# Reading a nanobody interface on a DUF2513 protein

## The starting design

The starting design is a 114-residue nanobody modelled against a DUF2513 domain-containing protein from Bacilli.

Target sequence: MELNHDCARDLLLSIEKHTNLNEHLMHDEVINLPELIDYNRDTIIYTAQKLQEAGFINGNFDSYFDGVVYISISSLTYNGHVFLDTVRDNVVWKETKKAASNFSSVSLPILLDIGAAYLKNKLSLP

Starting nanobody: QVQLVESGGGLVQAEGSLRLSCLVSGDFFSRFELGWYRQAPGKQREFVARIFSSGRTNYADSVRGRFTISKDNSKKTLYLQMGSLQPEDTAVYYCRLGADEDYWGQGTQVTVSS

A model of the two together, with the target as the first chain:
């Protein structure tokens, strides 16, 4: 499956909005998040797994012998916050994706760099 | 693989009661959303009730106050207590487990005679 970058951003936003300190989202809460209504369950689960592998979220991810996958999510990591804070603005995100679309694929770290460069330029920073 | 087996259906008079059971195989029972859906002849399958891993419940408006969903984690069994049954409740009732995909039972027939 490809990593859906819009789903990744929307998932980070949703976790930030719906978790308080020492709380977590159980599997059935995650897949039913209202901000994620446009994504199918496989996309949400895959995106969450990759965000944890990338170090953007904290969570518990279990695989059972029958191939059933369980996820629960407790928080964004610091690196998750850094990524989200750069691309949270809809204008920044649209321009980041536009710049990235000139290439066949772009990783999350590169998307962060593009978004940061756009923000620096808009703010007349070096 | 995940198996769900419903039981407890049958023929009942209007205003009667039934309790449906759904036995779930595997170690998934307590961690996932469970629910009951039903399908009347010629109609699409419709939501009846669900119970979340937290224990919170939702009901379709048509059954609210008449049906009660519950579960017993130690027996890995989901229940639907149906009261004040009406002919419109006649359907095949399906047990559902919501995980990475939906898992369904074979269904149990409920027939409410007037």
């Amino acid at each position: 499956m490809e990593l859906n970058h819009d789903c990744a951003r929307d998932l980070l936003l949703s976790i930030e909005k719906h978790t308080n300190l020492n709380e977590h989202l159980m599997h059935d809460e995650v897949i039913n998040l209202p901000e994620l209504i446009d994504y199918n369950r496989d996309t949400i689960i895959y995106t969450a797994q990759k965000l944890q592998e990338a170090g953007f979220i904290n969570g518990n991810f279990d695989s059972y012998f029958d191939g059933v996958v369980y996820i629960s999510i407790s928080s964004l990591t610091y690196n998750g916050h850094v990524f989200l804070d750069t691309v949270r603005d809809n204008v920044v995100w649209k321009e980041t994706k536009k710049a990235a679309s000139n290439f066949s694929s772009v990783s999350l770290p590169i998307l962060l760099d593009i978004g940061a460069a756009y923000l620096k330029n808009k703010l007349s920073l070096p | 693989q995940v198996q769900l087996v419903e039981s407890g259906g049958g023929l009942v008079q209007a205003e009667g009661s039934l309790r449906l059971s759904c036995l779930v195989s595997g170690d998934f029972f307590s961690r996932f959303e469970l629910g009951w859906y039903r399908q009347a002849p010629g109609k699409q399958r419709e939501f009846v009730a669900r119970i979340f891993s937290s224990g919170r419940t939702n009901y379709a408006d048509s059954v609210r106050g008449r049906f009660t969903i519950s579960k017993d984690n130690s027996k890995k069994t989901l229940y639907l207590q149906m009261g004040s049954l009406q002919p419109e409740d006649t359907a095949v009732y399906y047990c559902r487990l919501g995980a990475d995909e939906d898992y369904w039972g074979q269904g149990t027939q409920v027939t409410v005679s007037s």

Every structure here, and every gain, loss or tie, is estimated by computation rather than measured. Numbering runs sequentially along each chain and follows no antibody scheme.

The nanobody sits across a helical patch and neighboring strands. In its CDR1 loop, Phe28, Arg31 and Phe32 meet the target's strand region around Tyr64, Val68 and Tyr70, while Glu33 hydrogen-bonds to target Asn32. Phe52 and Ser53 of CDR2 touch target Asp28. In CDR3, Ala99, Glu101 and Asp102 engage target Arg41, with Arg96 nearby, and Tyr103 rests on target Val68.

Each round makes one substitution in the best design so far and is compared with that design.

## Round 1: arginine 31 to lysine

Changing arginine 31 to lysine in CDR1 makes the design rank worse. The arginine forms a salt bridge with target Asp62, hydrogen-bonds to Tyr64 and lies against Tyr70. The lysine variant has no reliable pose, which suggests that positive charge alone cannot replace arginine's flat guanidinium group.

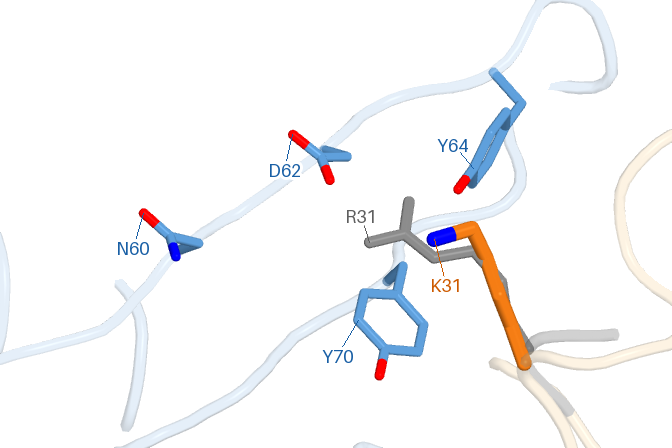
Arginine 31 to lysine near target Asp62, Tyr64 and Tyr70, with the old side chain gray, the new one orange and target residues blue. These views use one predicted model apiece and draw its polar contacts as dashes; the text follows the consensus of the predictions, so the two can differ.

## Round 2: alanine 99 to glutamine

With alanine 99 changed to glutamine in CDR3, the design ranks worse. The alanine hydrogen-bonds to target Arg41 through its own backbone. Glutamine could in principle do the same, yet its placement is uncertain, so the longer side chain may lack room.

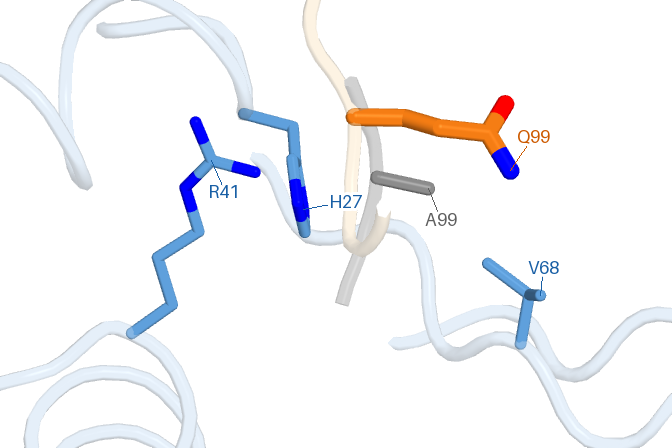
Alanine 99 to glutamine, with target His27, Arg41 and Val68.

## Round 3: glycine 98 to arginine

The CDR3 substitution of glycine 98 to arginine ranks better and is carried forward. Glycine only grazes target His27 and Arg41. Arginine packs against target Ile31 and hydrogen-bonds to Asn32, although it brings a like charge near Arg41.

Elsewhere, binder Asp100 now touches target Val69 and hydrogen-bonds to its backbone. Binder Arg96 is no longer close to target Arg41, and binder Phe32 leaves target Tyr64. The gain could come from these shifts as much as from the arginine's own contacts.

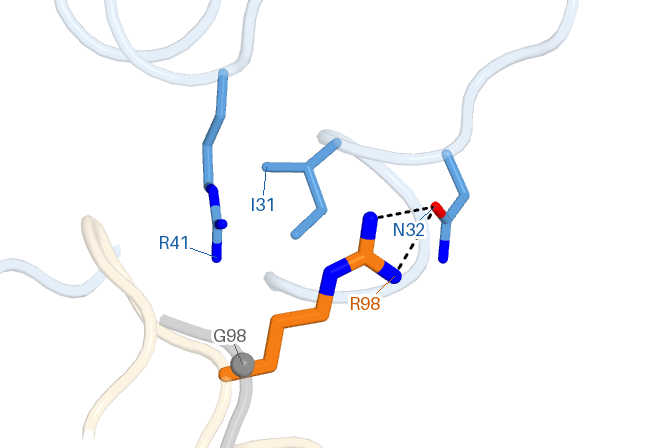
Glycine 98 to arginine, with target Ile31, Asn32 and Arg41.

## Round 4: aspartate 100 to asparagine

Aspartate 100 to asparagine, also in CDR3, ranks better and joins Arg98 in the best design so far. Asparagine keeps the contacts with target Val69, adds a hydrogen bond to the backbone of Gly67 and packs against Val68. Its amide can donate hydrogen bonds as well as accept them, which probably suits exposed backbone better than a carboxylate does. The gain comes even though binder Arg96 is again near target Arg41.

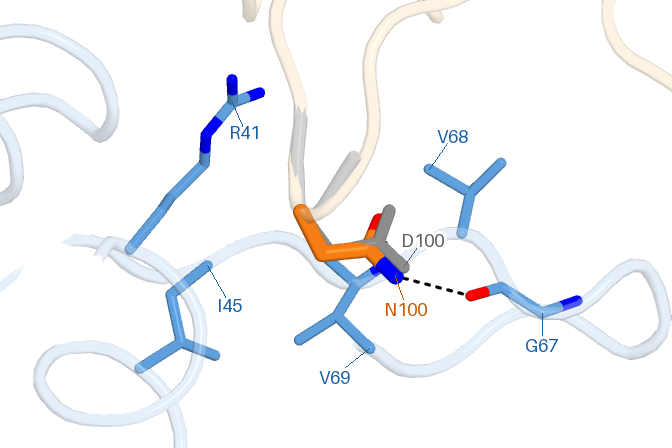
Aspartate 100 to asparagine, with target Gly67, Val68 and Val69.

## Round 5: phenylalanine 32 to leucine

The design ranks far worse when CDR1 takes phenylalanine 32 to leucine. The ring touches target His27, Val68, Val69 and Tyr70, whereas leucine retains only His27 and Tyr70. Both side chains are hydrophobic, so the likely difference is the ring's breadth and reach toward the valines.

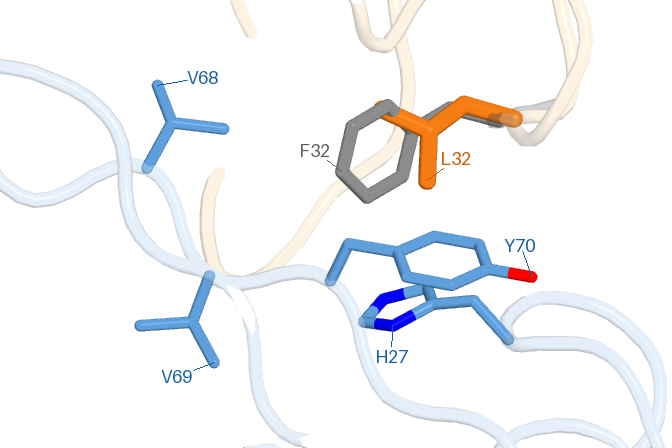
Phenylalanine 32 to leucine, with target His27, Val68, Val69 and Tyr70.

## Round 6: arginine 31 to threonine

Arginine 31 to threonine ranks far worse. No dependable arrangement emerges to succeed arginine's contacts with target Asp62, Tyr64 and Tyr70. Short and neutral, threonine cannot form the salt bridge and probably cannot span this patch.

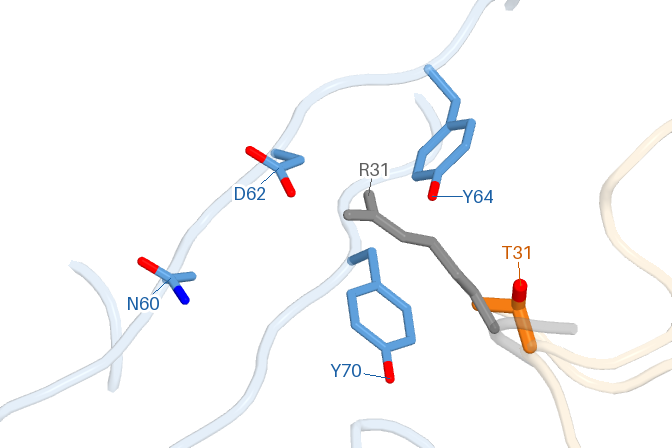
Arginine 31 to threonine, with target Asp62, Tyr64 and Tyr70.

## Round 7: alanine 99 to tryptophan

Taking alanine 99 to tryptophan leaves the design ranking far worse. The alanine's backbone by now hydrogen-bonds to target His27 as well as Arg41, while the tryptophan variant cannot be placed with confidence. A bulky indole plausibly prevents that close approach.

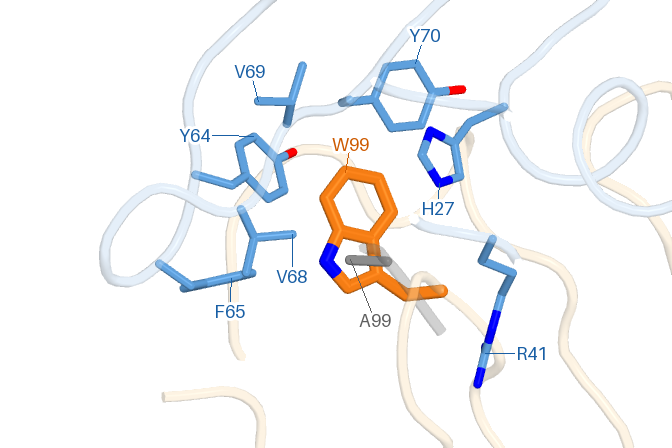
Alanine 99 to tryptophan, with target His27, Arg41, Val68 and Tyr70.

## Round 8: arginine 31 to tyrosine

With arginine 31 changed to tyrosine, the design ranks far worse. Tyrosine packs against target Met26 and Tyr70 but gives up the salt bridge to Asp62 and the hydrogen bond to Tyr64. Binder Glu33 and Phe52 also lose touch with target Asp28, and binder Ala99 loses its bond to target His27. Aromatic packing seems a poor substitute for arginine's combination of charge, shape and hydrogen bonding.

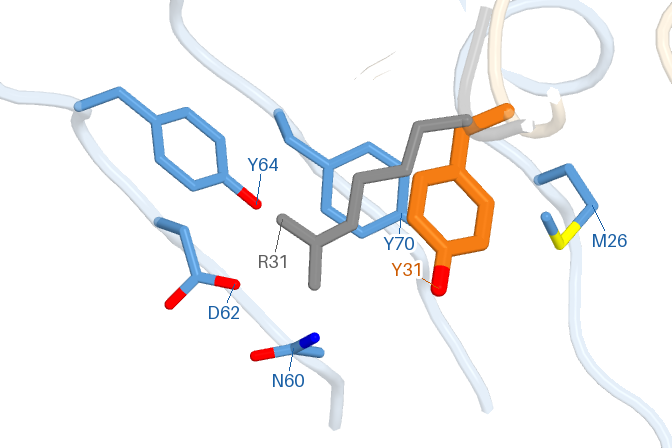
Arginine 31 to tyrosine, with target Met26, Asp62, Tyr64 and Tyr70.

## Round 9: asparagine 100 to glycine

Asparagine 100 to glycine ranks far worse. It removes the side chain that lies against target Val68 and Val69 and bonds to the backbone of Gly67 and Val69. The resulting pose is uncertain, and glycine's flexibility may add to the cost by loosening CDR3.

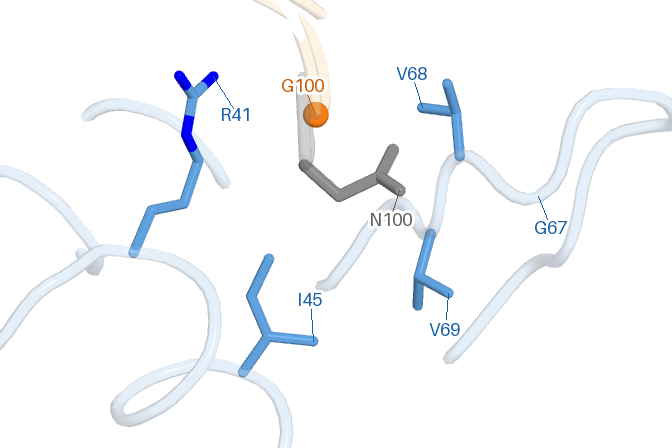
Asparagine 100 to glycine, with target Gly67, Val68 and Val69.

## Round 10: arginine 98 to glycine

Returning arginine 98 to glycine ranks about the same, so arginine stays. The contacts with target Ile31 and Asn32 disappear, but so does the like charge beside Arg41, to which the backbone of binder Asn100 now bonds. Framework Val2 trades a backbone hydrogen bond with target Asp66 for packing.

Compare round 3, where arginine helps a design carrying Asp100. With Asn100 present, that help appears unnecessary: the value of a substitution can depend on its neighbors.

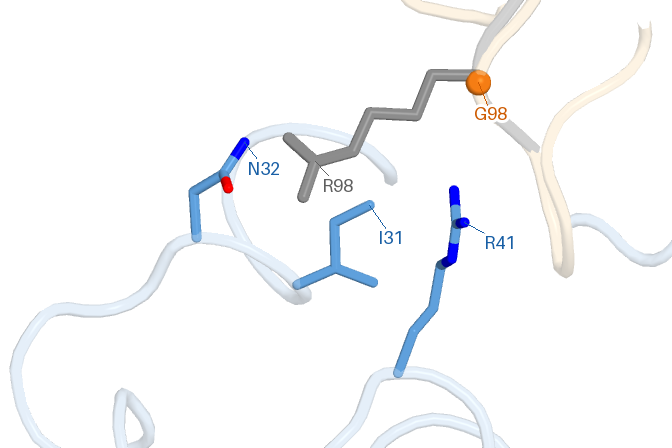
Arginine 98 to glycine, with target Ile31, Asn32 and Arg41.

## Round 11: arginine 98 to aspartate

The ranking is essentially unchanged by arginine 98 to aspartate, and arginine is again retained. Aspartate exchanges the contacts with target Ile31 and Asn32 for a salt bridge with Arg41. Binder Asn100 gains a backbone hydrogen bond to that arginine while binder Ala99 loses its own. These trades may cancel, so a new salt bridge need not improve a design.

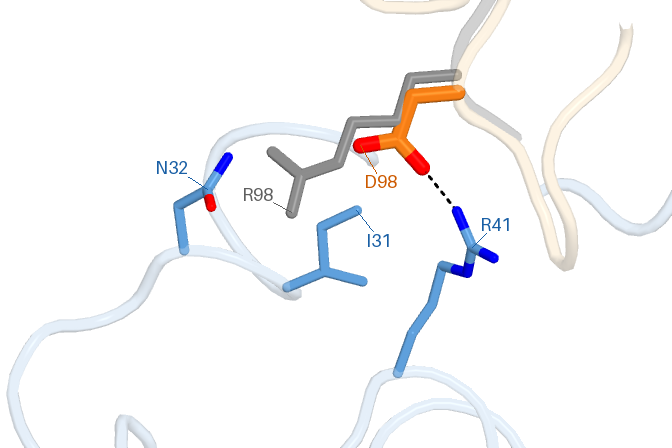
Arginine 98 to aspartate, with target Ile31, Asn32 and Arg41.

## Round 12: asparagine 100 to glutamine

Lengthening asparagine 100 to glutamine makes the design rank far worse. Glutamine makes the same contacts with target Gly67, Val68 and Val69, so these do not explain the drop. Binder Ala99 and Val2 do lose their backbone hydrogen bonds to target His27 and Asp66, respectively. Perhaps the extra methylene fits only by displacing the loop.

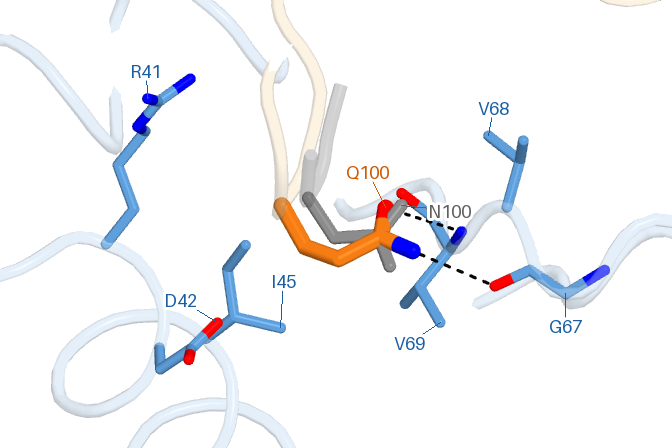
Asparagine 100 to glutamine, with target Gly67, Val68 and Val69.

## Round 13: aspartate 102 to glutamine

In CDR3, aspartate 102 to glutamine ranks far worse. The salt bridge with target Arg41 vanishes, and glutamine finds no lasting contact in its place. Binder Glu33 and Arg98 also stop packing against target Asp28 and Ile31. Binder Arg96 is no longer near target Arg41, but any relief seems small beside the lost charge pair.

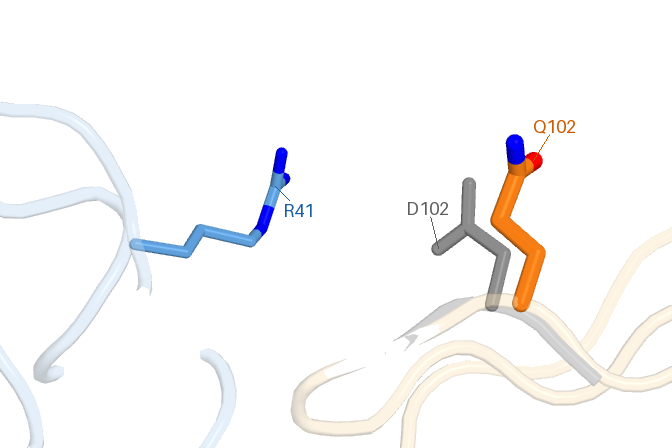
Aspartate 102 to glutamine, with target Arg41.

## Round 14: alanine 99 to leucine

The design ranks far worse with alanine 99 changed to leucine. Alanine's backbone bonds to target His27 and Arg41 give way to an unresolved pose. Polar, aromatic and aliphatic replacements all lose ground here, which points to size as the shared problem.

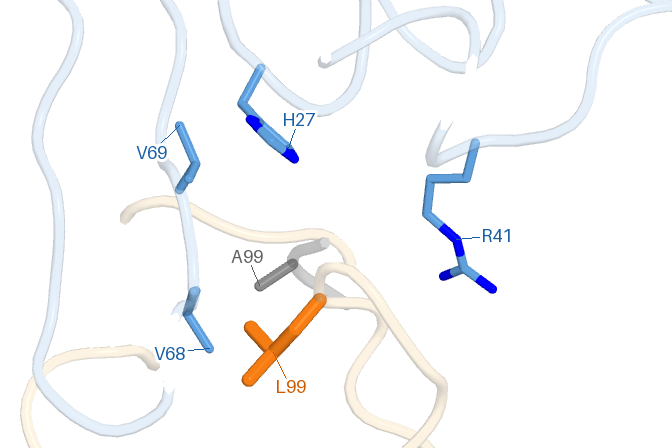
Alanine 99 to leucine, with target His27, Arg41, Val68 and Val69.

## Round 15: aspartate 102 to glycine

Trimming aspartate 102 to glycine ranks far worse. The carboxylate that pairs with target Arg41 is gone, and the nanobody has no convincing placement. Since both glutamine and glycine fall short, the missing charge is a likelier cause than bulk.

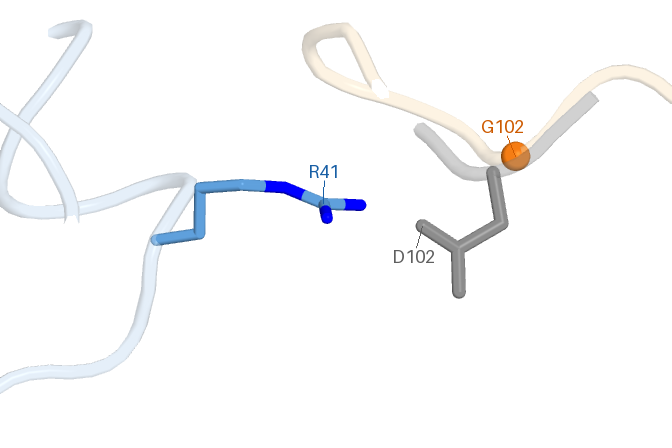
Aspartate 102 to glycine, with target Arg41.

## Round 16: tyrosine 103 to glycine

Tyrosine 103 to glycine, at the end of CDR3, ranks far worse. The ring that rests on target Val68 is removed, and the pose becomes doubtful. The tyrosine may both cover that hydrophobic side chain and support its own loop, and this substitution cannot separate those roles.

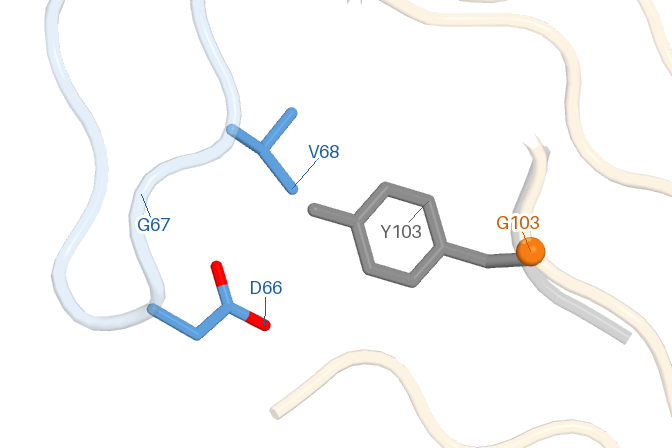
Tyrosine 103 to glycine, with target Asp66, Gly67 and Val68.

## Round 17: serine 53 to arginine

When CDR2 takes serine 53 to arginine, the design ranks far worse. Serine hydrogen-bonds to target Asp28 through both backbone and side chain. Arginine complements that aspartate in charge, yet yields no trustworthy pose. It is probably too long for such a close fit.

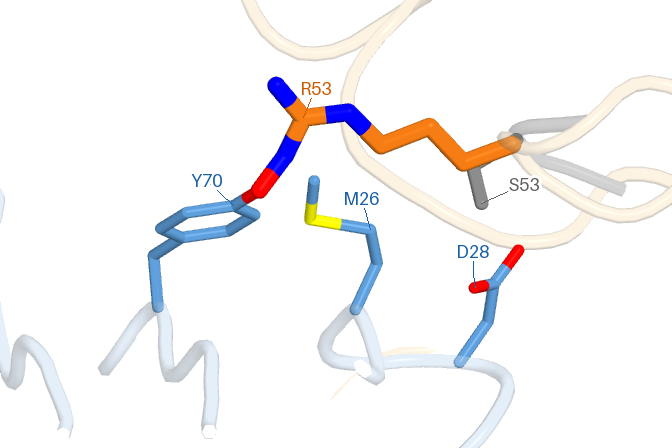
Serine 53 to arginine, with target Met26, Asp28 and Tyr70.

## Round 18: phenylalanine 28 to tyrosine

Phenylalanine 28 to tyrosine in CDR1 ranks better and becomes part of the best design so far. The ring still lies against target Tyr64 and Val68, and the residue now also packs against Asp66 and hydrogen-bonds to it. The added hydroxyl plausibly serves that acidic neighbor without sacrificing aromatic contact. Meanwhile, binder Val2 switches from hydrogen bonding to packing at target Asp66, and binder Arg96 is no longer close to target Arg41.

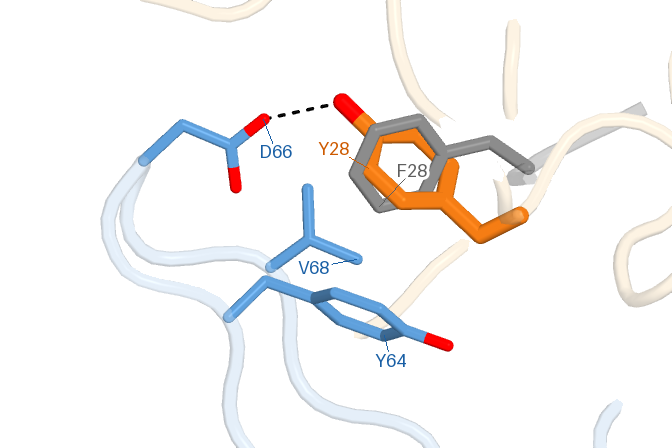
Phenylalanine 28 to tyrosine, with target Tyr64, Asp66 and Val68.

## Round 19: aspartate 102 to serine

Changing aspartate 102 to serine makes the design rank far worse. Serine only brushes target Arg41 where aspartate forms a salt bridge. Binder Glu101 loses its backbone bond to that arginine, and binder Arg96 is close to it again. New packing of binder Val2 on target Val68 does not compensate. A small polar group apparently cannot stand in for the charge.

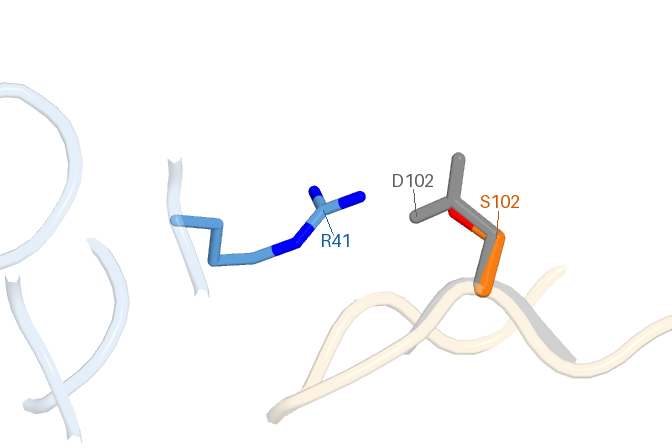
Aspartate 102 to serine, with target Arg41.

## The resulting design

The overall best design comes from round 18 and carries glycine 98 to arginine, aspartate 100 to asparagine and phenylalanine 28 to tyrosine. It ranks far better than the start, and its interface is predicted with confidence.

Final nanobody: QVQLVESGGGLVQAEGSLRLSCLVSGDYFSRFELGWYRQAPGKQREFVARIFSSGRTNYADSVRGRFTISKDNSKKTLYLQMGSLQPEDTAVYYCRLRANEDYWGQGTQVTVSS

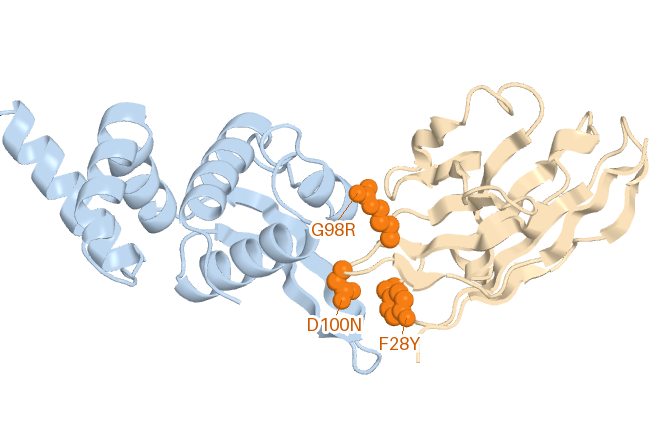
The whole final complex, with the target pale blue, the binder pale orange and side chains that differ from the start as orange spheres.

## What this target wants from a binder

Along the target's strands, the predictions favor aromatic cover with well-placed polar groups. Binder Tyr28, Phe32 and Tyr103 surround target Val68, with Tyr28 also bonding to target Asp66. Binder position 31 favors arginine for target Asp62, Tyr64 and Tyr70. Position 100 favors asparagine, whose short amide meets the target backbone at Gly67 and Val69.

On the helical side, the predictions favor aspartate at binder position 102 to pair with target Arg41. They also favor small residues where the binder's backbone comes close: Ala99 beside target His27 and Arg41, and Ser53 beside target Asp28. Binder position 98 is permissive once Asn100 is present, accepting arginine, glycine or aspartate about equally.

The changes to avoid in the binder are added bulk at 53, 99 or 100, loss of charge at 102, loss of the rings at 32 and 103, and removal of the side chain at 100. Even a conservative swap needs care, as lysine at 31 and glutamine at 100 are both predicted to fall short of the residues they resemble.